# Reading a Binder for a Bacterial dUTPase, Change by Change

The target is deoxyuridine 5'-triphosphate nucleotidohydrolase (dUTPase) from bacteria, an enzyme that breaks down dUTP and so helps keep uracil out of DNA. The binder is a 78-residue protein of three helices. Everything said here about structure or outcome is a model's prediction; nothing was measured in an experiment.

Target sequence: MTIVLQFRRVRPEQDADIPLPRYMTVGASGMDLAAAVTDPIVVKPGEIVLIPTGFAIAVPEGYEAQIRPRSGLASRHGIGLVNSPGTVDADYRGEIRIPIINLGKAPYTIQRGDRIAQMVIAPVCRPTTALVTSLDETDRDAGGFGHTGRGQDSEPPTGRMP

Starting binder sequence: GDPNAMDDEEKEIMAKAVRNLFEFTLAEAKAAGLTDEQILAMFERNLISGLKQYAGDNKRIWRFALDKGRQLARAYLQ

Co-folded model of the target and the binder:
Amino acid sequence: MTIVLQFRRVRPEQDADIPLPRYMTVGASGMDLAAAVTDPIVVKPGEIVLIPTGFAIAVPEGYEAQIRPRSGLASRHGIGLVNSPGTVDADYRGEIRIPIINLGKAPYTIQRGDRIAQMVIAPVCRPTTALVTSLDETDRDAGGFGHTGRGQDSEPPTGRMP
Amino acid sequence: GDPNAMDDEEKEIMAKAVRNLFEFTLAEAKAAGLTDEQILAMFERNLISGLKQYAGDNKRIWRFALDKGRQLARAYLQ
Repeated sequence: MTIVLQFRRVRPEQDADIPLPRYMTVGASGMDLAAAVTDPIVVKPGEIVLIPTGFAIAVPEGYEAQIRPRSGLASRHGIGLVNSPGTVDADYRGEIRIPIINLGKAPYTIQRGDRIAQMVIAPVCRPTTALVTSLDETDRDAGGFGHTGRGQDSEPPTGRMP
Repeated sequence: GDPNAMDDEEKEIMAKAVRNLFEFTLAEAKAAGLTDEQILAMFERNLISGLKQYAGDNKRIWRFALDKGRQLARAYLQ
């Protein structure tokens, strides 16, 4: 089965030099997204900036696009993404913009063409819903910042994975 | 020292980052018409996502950042 991801350049004359995203290795699960900034953007420690990619996409029905961090950026420079993994719904046609946060100690400069995120295309399940009177018991409790006003757990979630 | 310890500069940067993340989340969520409870849930998800990307298994960074996030959430609800 062939899945086609259509890309549209939001600014075709300005961004013709930004390459179409592609898988960089045979085993890659995602495509790299490049920064379509006109001029370099400095992201100071603790700051968030939205970086344009120059592309809108049409995600096929039954799929979603997930925006994930590029592996080396976080470990070497402290650069992360807000709302990772981000989801681009199948009906979104606006420009994909990457919310970059600098969690490092030094300013980080994003230059035009820098690969700043990766995009993964994944199938989605659209189940039928059913209302029930009870659910199977589980060991997981329900905690959070605003759930009951009594969520005081400062530890990472129990669902943490290697 | 302790390779996992936070110095004063790292604490200041992290506190700033958590505040900026809260403000970013609030702006996006209010534009979407979300309730306060939904806003705080979104903030928590964004904070945990950032910590997974940055902090790895560093419990001191997790504790510090989550404590700052809790403080912001409580101040917002007052």

## How the starting design sits

Helix 1 of the binder lies along target strand residues. Its Leu21 and Phe24 rest on a greasy patch that includes the target's Ile48 and Val82, while its Asn20 hydrogen-bonds to the backbone of the target's Gly46. Just before that helix, the binder's Asp7 forms a salt bridge with the target's Lys105. Helix 2 adds polar contacts: Ser49 and Gln53 hydrogen-bond to the backbone of the target's Ser84 and Leu81. Helix 3 reaches the target's tail, around Ser154 to Pro157.

Each round changes the best version so far, called the reference. A version predicted to be better becomes the new reference; otherwise its changes are dropped.

## Helix 1 and the outer positions

Should we expect asparagine 20 to arginine, together with glutamate 37 to leucine, to boost binding? No, a decline is predicted. In the reference, Asn20 on helix 1 hydrogen-bonds to the backbone of the target's Gly46, while Glu37 on helix 2 has no steady contact. The model can't place the new version reliably, so its contacts are unknown. Arginine is longer and charged, which may suit Asn20's spot poorly, but the two changes can't be separated. The reference stays.

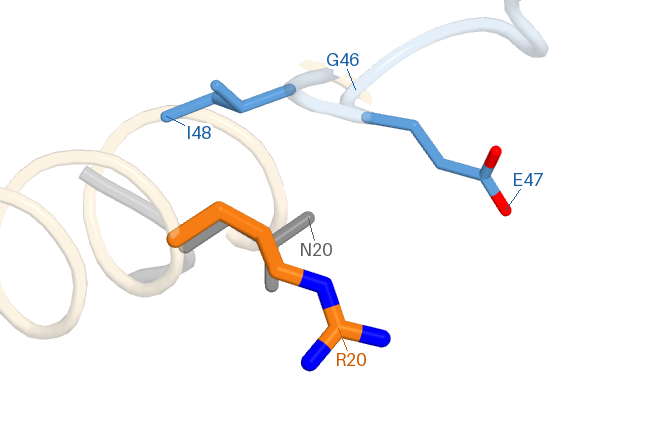
Asparagine 20 to arginine, with the old side chain gray, the new one orange, and the target's Gly46, Glu47 and Ile48 blue. The close-ups each come from a single predicted structure, whose polar contacts are dashed; the text follows the consensus of the predictions, so the two can differ.

Better, worse or a tie: how would you tag alanine 73 to tryptophan? A tie, by the model's estimate. Position 73, on helix 3, has no steady target contact before or after, although the binder's pose shifts. Tryptophan brings a large aromatic surface, but apparently finds nothing lasting to rest it on. The change isn't kept.

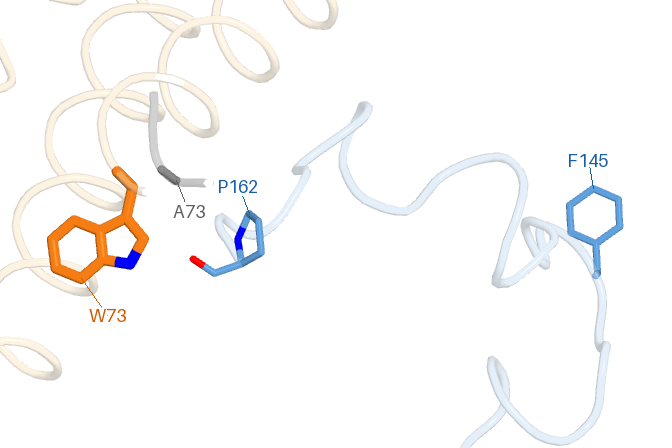
Alanine 73 to tryptophan, with the target's Phe145 and Pro162.

Would glutamate 10 to glutamine, methionine 14 to leucine and threonine 35 to asparagine compromise the binder's hold? Unlikely; the hold is predicted to tighten. Yet the direct contacts don't say why. On helix 1, Glu10 lies against the target's Lys105, and glutamine only grazes it. Met14 has a faint touch on the target's Leu103, which leucine loses. Residue 35, in a loop, contacts nothing steadily in either form. Elsewhere, the binder's Asn20 now also rests on the target's Ile48. No single change can claim the gain, and all three are carried forward.

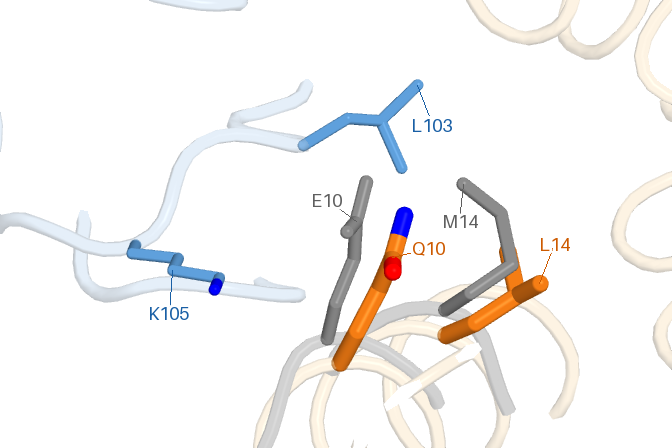
Glutamate 10 to glutamine and methionine 14 to leucine, with the target's Leu103 and Lys105.

Should we expect a boost from glutamate 9 to leucine, alanine 17 to aspartate and asparagine 20 to alanine? No, expect a steep decline. All three sit on helix 1 and touch the target: Glu9 at Lys105, Ala17 at Gly46, and Asn20 at Gly46 and Ile48. The model offers no dependable placement for the replacements. One likely cost is at position 20, where alanine's side chain can't hydrogen-bond as asparagine's does, though the blame may be shared. The reference stays.

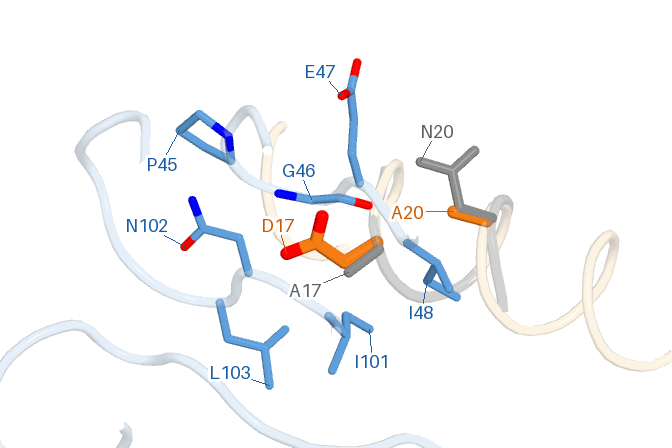
Alanine 17 to aspartate and asparagine 20 to alanine, laid onto the earlier design's pose, with target residues including Pro45, Gly46 and Ile48.

## Glutamine 53 and the contact face of helix 1

How would you tag glutamine 53 to valine: better, worse or a tie? Worse, and by a wide margin, in the prediction. From helix 2, Gln53's side chain hydrogen-bonds to the backbone of the target's Leu81. Valine settles against the target's Ala74 instead, and the whole pose shifts. Because this change stands alone, the inference is fairly clean: valine has no polar group to replace the lost hydrogen bond. The reference keeps its glutamine.

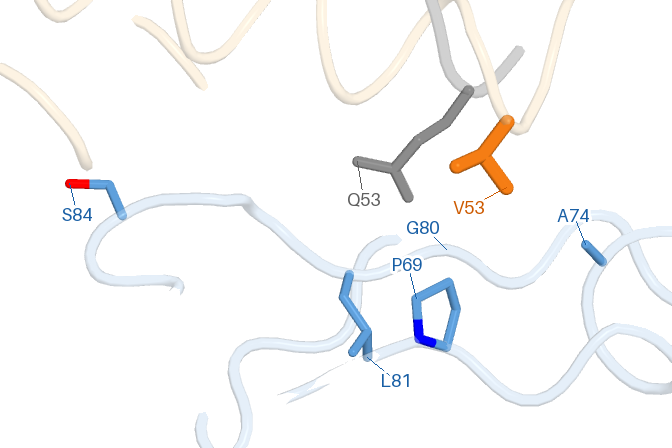
Glutamine 53 to valine, with the target's Pro69, Ala74, Gly80, Leu81 and Ser84.

Would glutamate 9 to arginine, paired with alanine 17 to leucine, compromise the hold? Yes, severely, the model suggests. Glu9 lies by the target's Lys105, and Ala17 sits against Gly46. The new arrangement can't be read with confidence. Arginine would bring a positive charge toward a positively charged lysine, a plausible penalty, but the bulkier leucine at 17 could matter just as much. Neither change is kept.

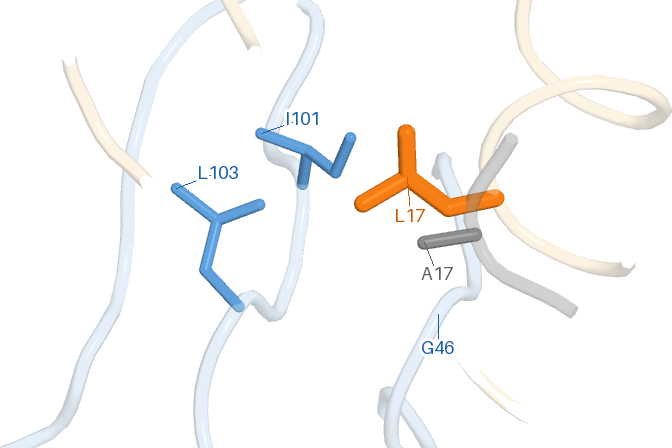
Alanine 17 to leucine, with the target's Gly46, Ile101 and Leu103.

Do lysine 16 to arginine, alanine 17 to asparagine and phenylalanine 24 to glutamate promise stronger binding? No, a large drop is expected. On helix 1, Lys16 and Ala17 both rest on the target's Gly46, while Phe24 lies among Ile48, Leu50, Val82 and Pro99. How the variant would sit is uncertain. A charged glutamate probably suits that greasy pocket badly, though the round doesn't test it alone. The reference is unchanged.

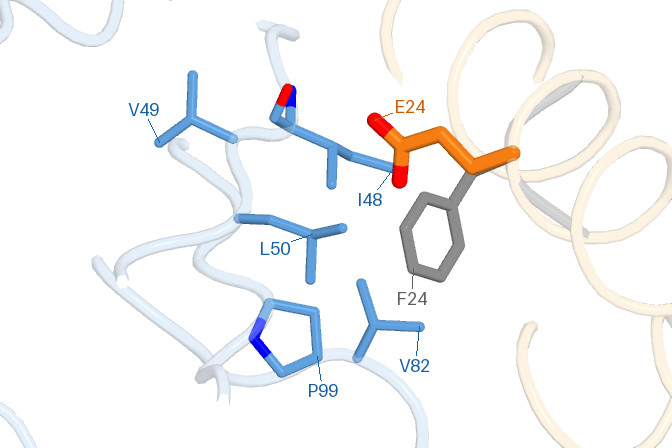
Phenylalanine 24 to glutamate, laid onto the earlier design's pose, with the target's Ile48, Val49, Leu50, Val82 and Pro99.

What tag fits isoleucine 13 to phenylalanine: better, worse or a tie? Worse, with a large predicted loss. Ile13, on helix 1, nestles against the target's Pro45 and Lys105. Phenylalanine is also greasy, so greasiness alone isn't enough here; its larger ring may not fit. With no trustworthy pose for the variant, that remains a guess. Isoleucine stays.

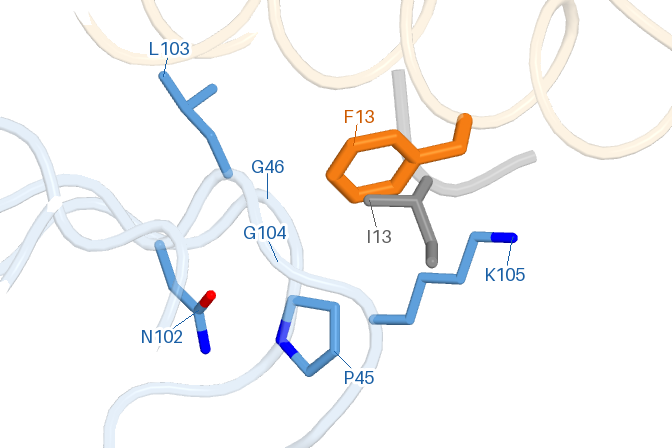
Isoleucine 13 to phenylalanine, with target residues including Pro45, Leu103 and Lys105.

## Phenylalanine 24 and its helix 2 neighbors

Would phenylalanine 24 to leucine, asparagine 46 to aspartate and serine 49 to aspartate weaken the grip? Yes, the predicted loss is large. Phe24 fills the patch formed by the target's Ile48, Leu50, Val82 and Pro99. On helix 2, Asn46 rests on Val82, and Ser49 hydrogen-bonds to the backbone of Ser84. The replacement contacts can't be trusted. Two new negative charges may disturb a region the reference meets with neutral polar groups, but leucine could also contribute. All three are dropped.

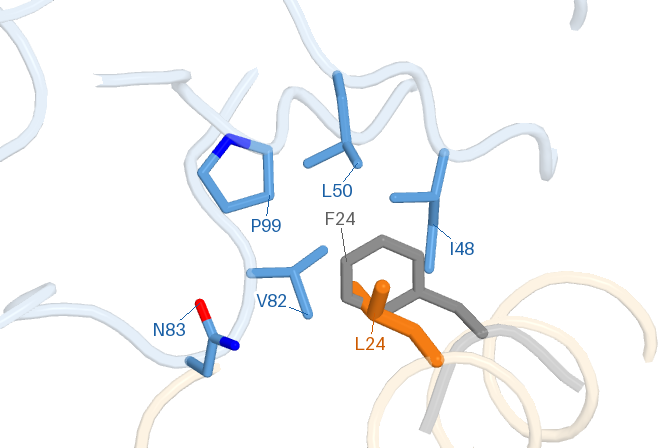
Phenylalanine 24 to leucine, with the target's Ile48, Leu50, Val82, Asn83 and Pro99.

Should we expect asparagine 46 to proline and serine 49 to alanine to help binding? No, expect a sharp decline. This time Phe24 is untouched, and only the two helix 2 positions change. The reference has Asn46 against the target's Val82 and Ser49 hydrogen-bonded to Ser84's backbone. The variant's own pose is unclear, but alanine lacks the hydroxyl needed for that side-chain bond. Proline's share can't be told apart. The reference stands.

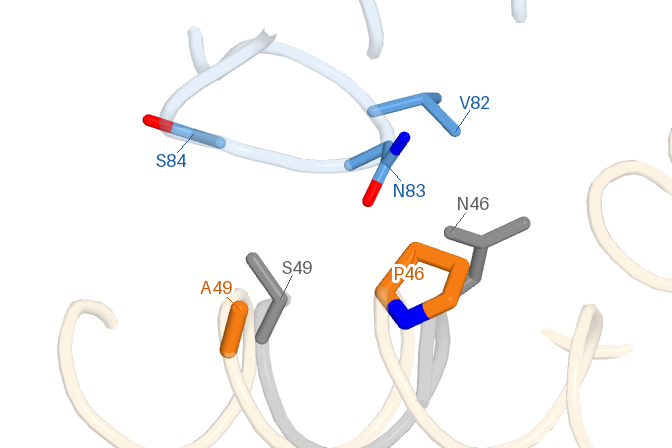
Asparagine 46 to proline and serine 49 to alanine, laid onto the earlier design's pose, with the target's Val82, Asn83 and Ser84.

Phenylalanine 24 to leucine with asparagine 46 to glutamine: better, worse or a tie? Worse again, and far worse by prediction. These are gentler swaps: leucine is still greasy, and glutamine still carries an amide. But leucine is smaller than phenylalanine and has no aromatic ring, so it may cover less of the patch around the target's Ile48 and Val82. Glutamine's extra length is another possible cause, and the uncertain pose doesn't settle it. Neither is kept.

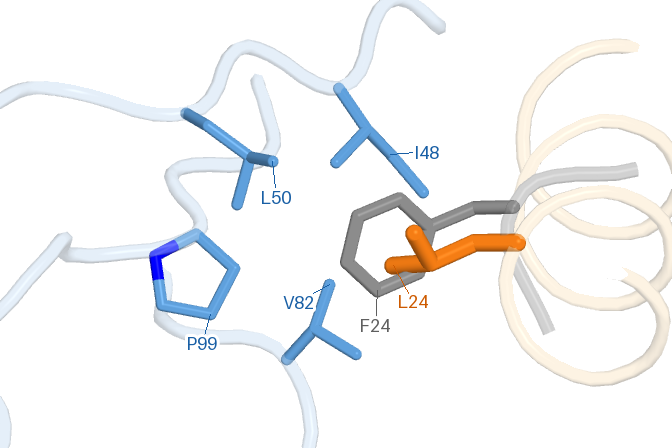
Phenylalanine 24 to leucine, with the target's Ile48, Leu50, Val82 and Pro99.

Would phenylalanine 24 to leucine, glycine 50 to tyrosine and glutamine 53 to alanine compromise the hold? Yes, very likely, and heavily. Phe24 sits in its greasy patch, Gly50 on helix 2 just brushes the target's Leu103, and Gln53 hydrogen-bonds to Leu81's backbone. Alanine, like the valine tried earlier at 53, can't make that side-chain bond, which probably hurts. What leucine and tyrosine add is unknown, as the model can't place this version securely. The reference remains.

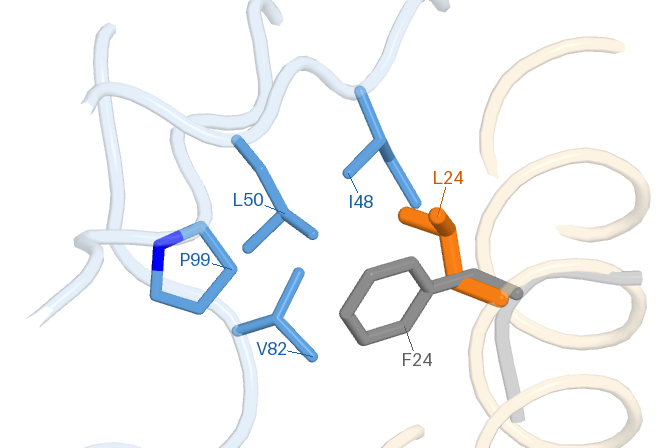
Phenylalanine 24 to leucine, laid onto the earlier design's pose, with the target's Ile48, Leu50, Val82 and Pro99.

## From the lysine 105 corner to leucine 103

Should we expect aspartate 7 to proline to boost binding? No, a decline is predicted. Asp7, in the loop before helix 1, forms a salt bridge with the target's Lys105. Proline makes no steady contact there. With only one change, the likely reason is simple: proline's side chain has no negative charge to pair with the lysine. Aspartate stays.

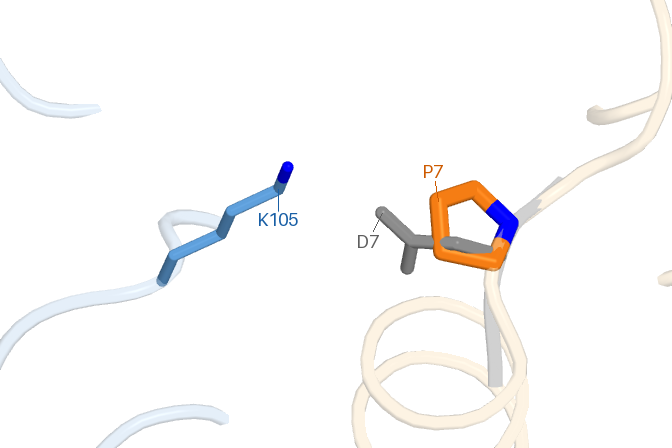
Aspartate 7 to proline, with the target's Lys105.

How would you tag glutamate 44 to arginine with tyrosine 54 to histidine? Better, the model says. Both positions are on helix 2. Residue 44 has no steady target contact in either form, and residue 54 rests on the target's Leu103 both as tyrosine and as histidine. The listed contacts therefore don't explain the gain, and it can't be assigned to either change. Both are carried into the new reference.

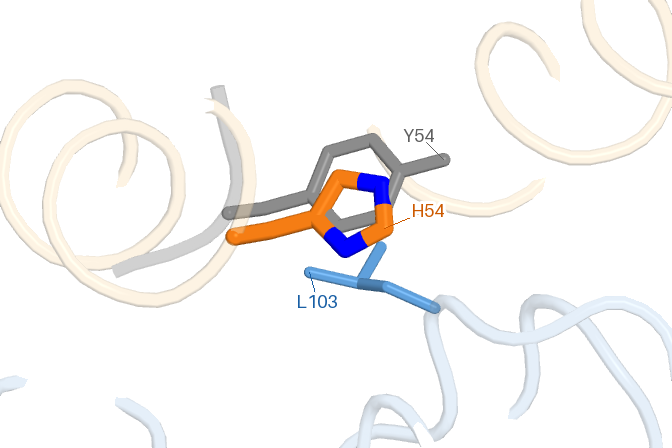
Tyrosine 54 to histidine, with the target's Leu103.

Would glutamate 9 to aspartate, phenylalanine 24 to threonine and serine 49 to tyrosine compromise the hold? Yes, badly, according to the prediction. Glu9 now only grazes the target's Lys105, but Phe24 still fills its greasy patch and Ser49 still bonds to Ser84's backbone. Threonine is smaller and more polar than phenylalanine, so it probably covers that patch poorly. Tyrosine's bulk at 49 may also matter, and no reliable pose separates them. The reference is kept.

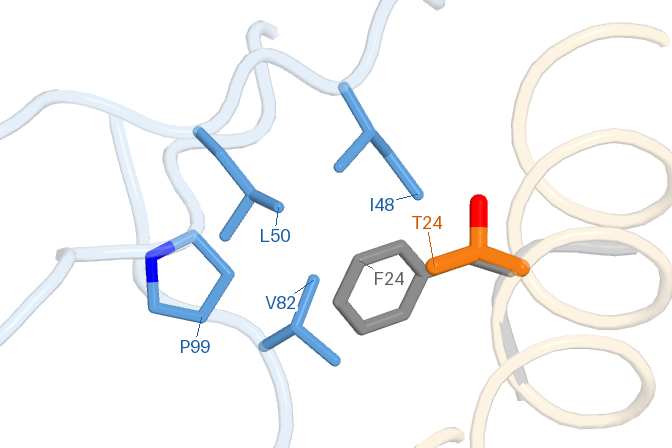
Phenylalanine 24 to threonine, laid onto the earlier design's pose, with the target's Ile48, Leu50, Val82 and Pro99.

Should we expect glycine 50 to valine to boost binding? Yes, a boost is predicted. Glycine, with no side chain to offer, barely reaches the target's Leu103. Valine lies against both Leu103 and Ile101, and the binder's Glu9 settles back onto Lys105. The likely reason is that a compact greasy side chain now covers greasy target residues. Valine 50 joins the reference.

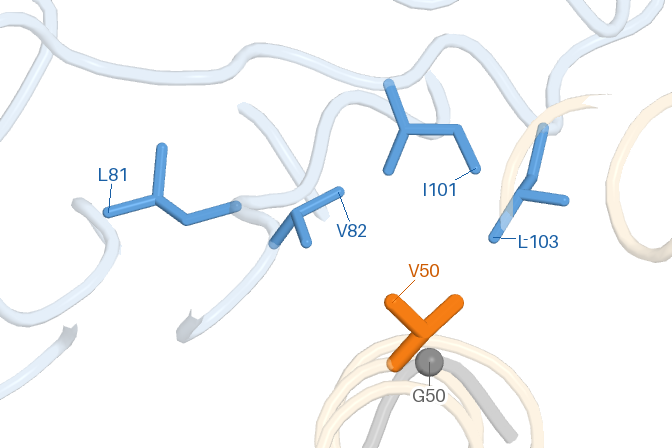
Glycine 50 to valine, with the target's Leu81, Val82, Ile101 and Leu103.

Isoleucine 13 to tyrosine: better, worse or a tie? Worse, by prediction. Isoleucine touches the target's Pro45, Leu103 and Lys105. Tyrosine keeps Pro45 and Lys105 but trades Leu103 for Gly104, and the binder's Glu9 loses its place on Lys105. Tyrosine's larger, more polar side chain probably fits this spot less well. Isoleucine remains.

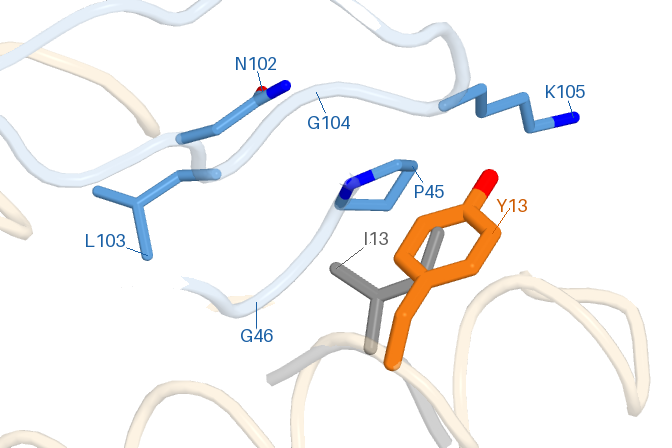
Isoleucine 13 to tyrosine, with target residues including Pro45, Leu103, Gly104 and Lys105.

## Where helices 1 and 3 meet the target

Would alanine 17 to proline and leucine 66 to threonine compromise the hold? Yes, the predicted damage is large. Proline 17 still touches the target's Gly46 and adds Leu103. On helix 3, however, Leu66 rests on the target's Met161, and threonine does not, perhaps because it is smaller and more polar. The binder's Asp7, Glu9 and Gln10 also lose their contacts with Lys105. Which change does the most harm is unclear, and both are dropped.

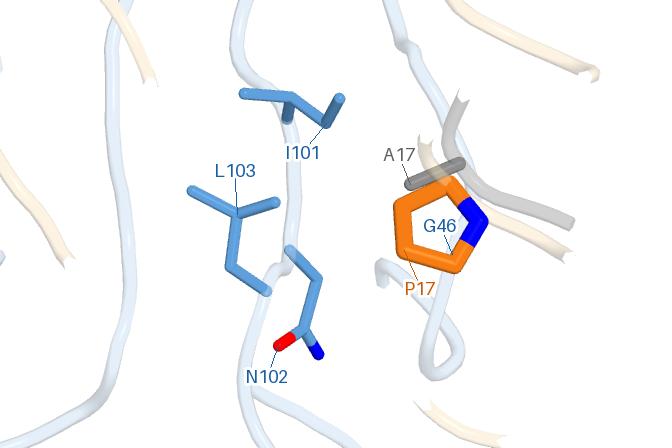
Alanine 17 to proline, with the target's Gly46, Ile101, Asn102 and Leu103.

## The design that remains

The overall best is the version with valine 50. It also carries glutamine 10, leucine 14, asparagine 35, arginine 44 and histidine 54, and is predicted to be far better than the start.

Final binder sequence: GDPNAMDDEQKEILAKAVRNLFEFTLAEAKAAGLNDEQILAMFRRNLISVLKQHAGDNKRIWRFALDKGRQLARAYLQ

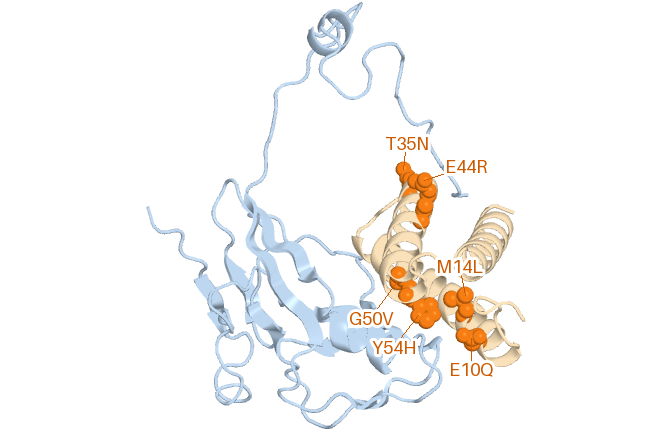
The whole final complex, with the target pale blue, the binder pale orange, and side chains that differ from the start shown as orange spheres.

## What this target wants from a binder

The predictions favor a greasy core on helix 1. Phenylalanine 24 covers the target's Ile48, Leu50, Val82 and Pro99; glutamate, leucine and threonine there all appear in losing versions, though always alongside other changes. Isoleucine suits position 13, where two larger aromatic residues each lose on their own. Valine at 50 adds useful cover over Ile101 and Leu103.

Around that core, precise polar contacts seem to matter. Glutamine 53 has the clearest support, since valine alone is costly. Asparagine 20, asparagine 46 and serine 49 also look worth keeping, but their replacements were only tested in groups.

Near the target's Lys105, a negative charge at position 7 is favored. Glutamate at 9 also seems suitable, with less certainty, but charge isn't needed everywhere: glutamine at 10 belongs to an improved version. At position 17, by Gly46, small alanine is the safest choice, as every replacement sits in a losing group. Leucine 66 offers a greasy contact for Met161.

What should be avoided? Trading away side-chain hydrogen bonds, putting charge into the greasy patch, and adding bulk where the fit is already close. One loose end remains: the binder's Arg70 lies near the target's Arg160, and two like charges are a plausible place to look next.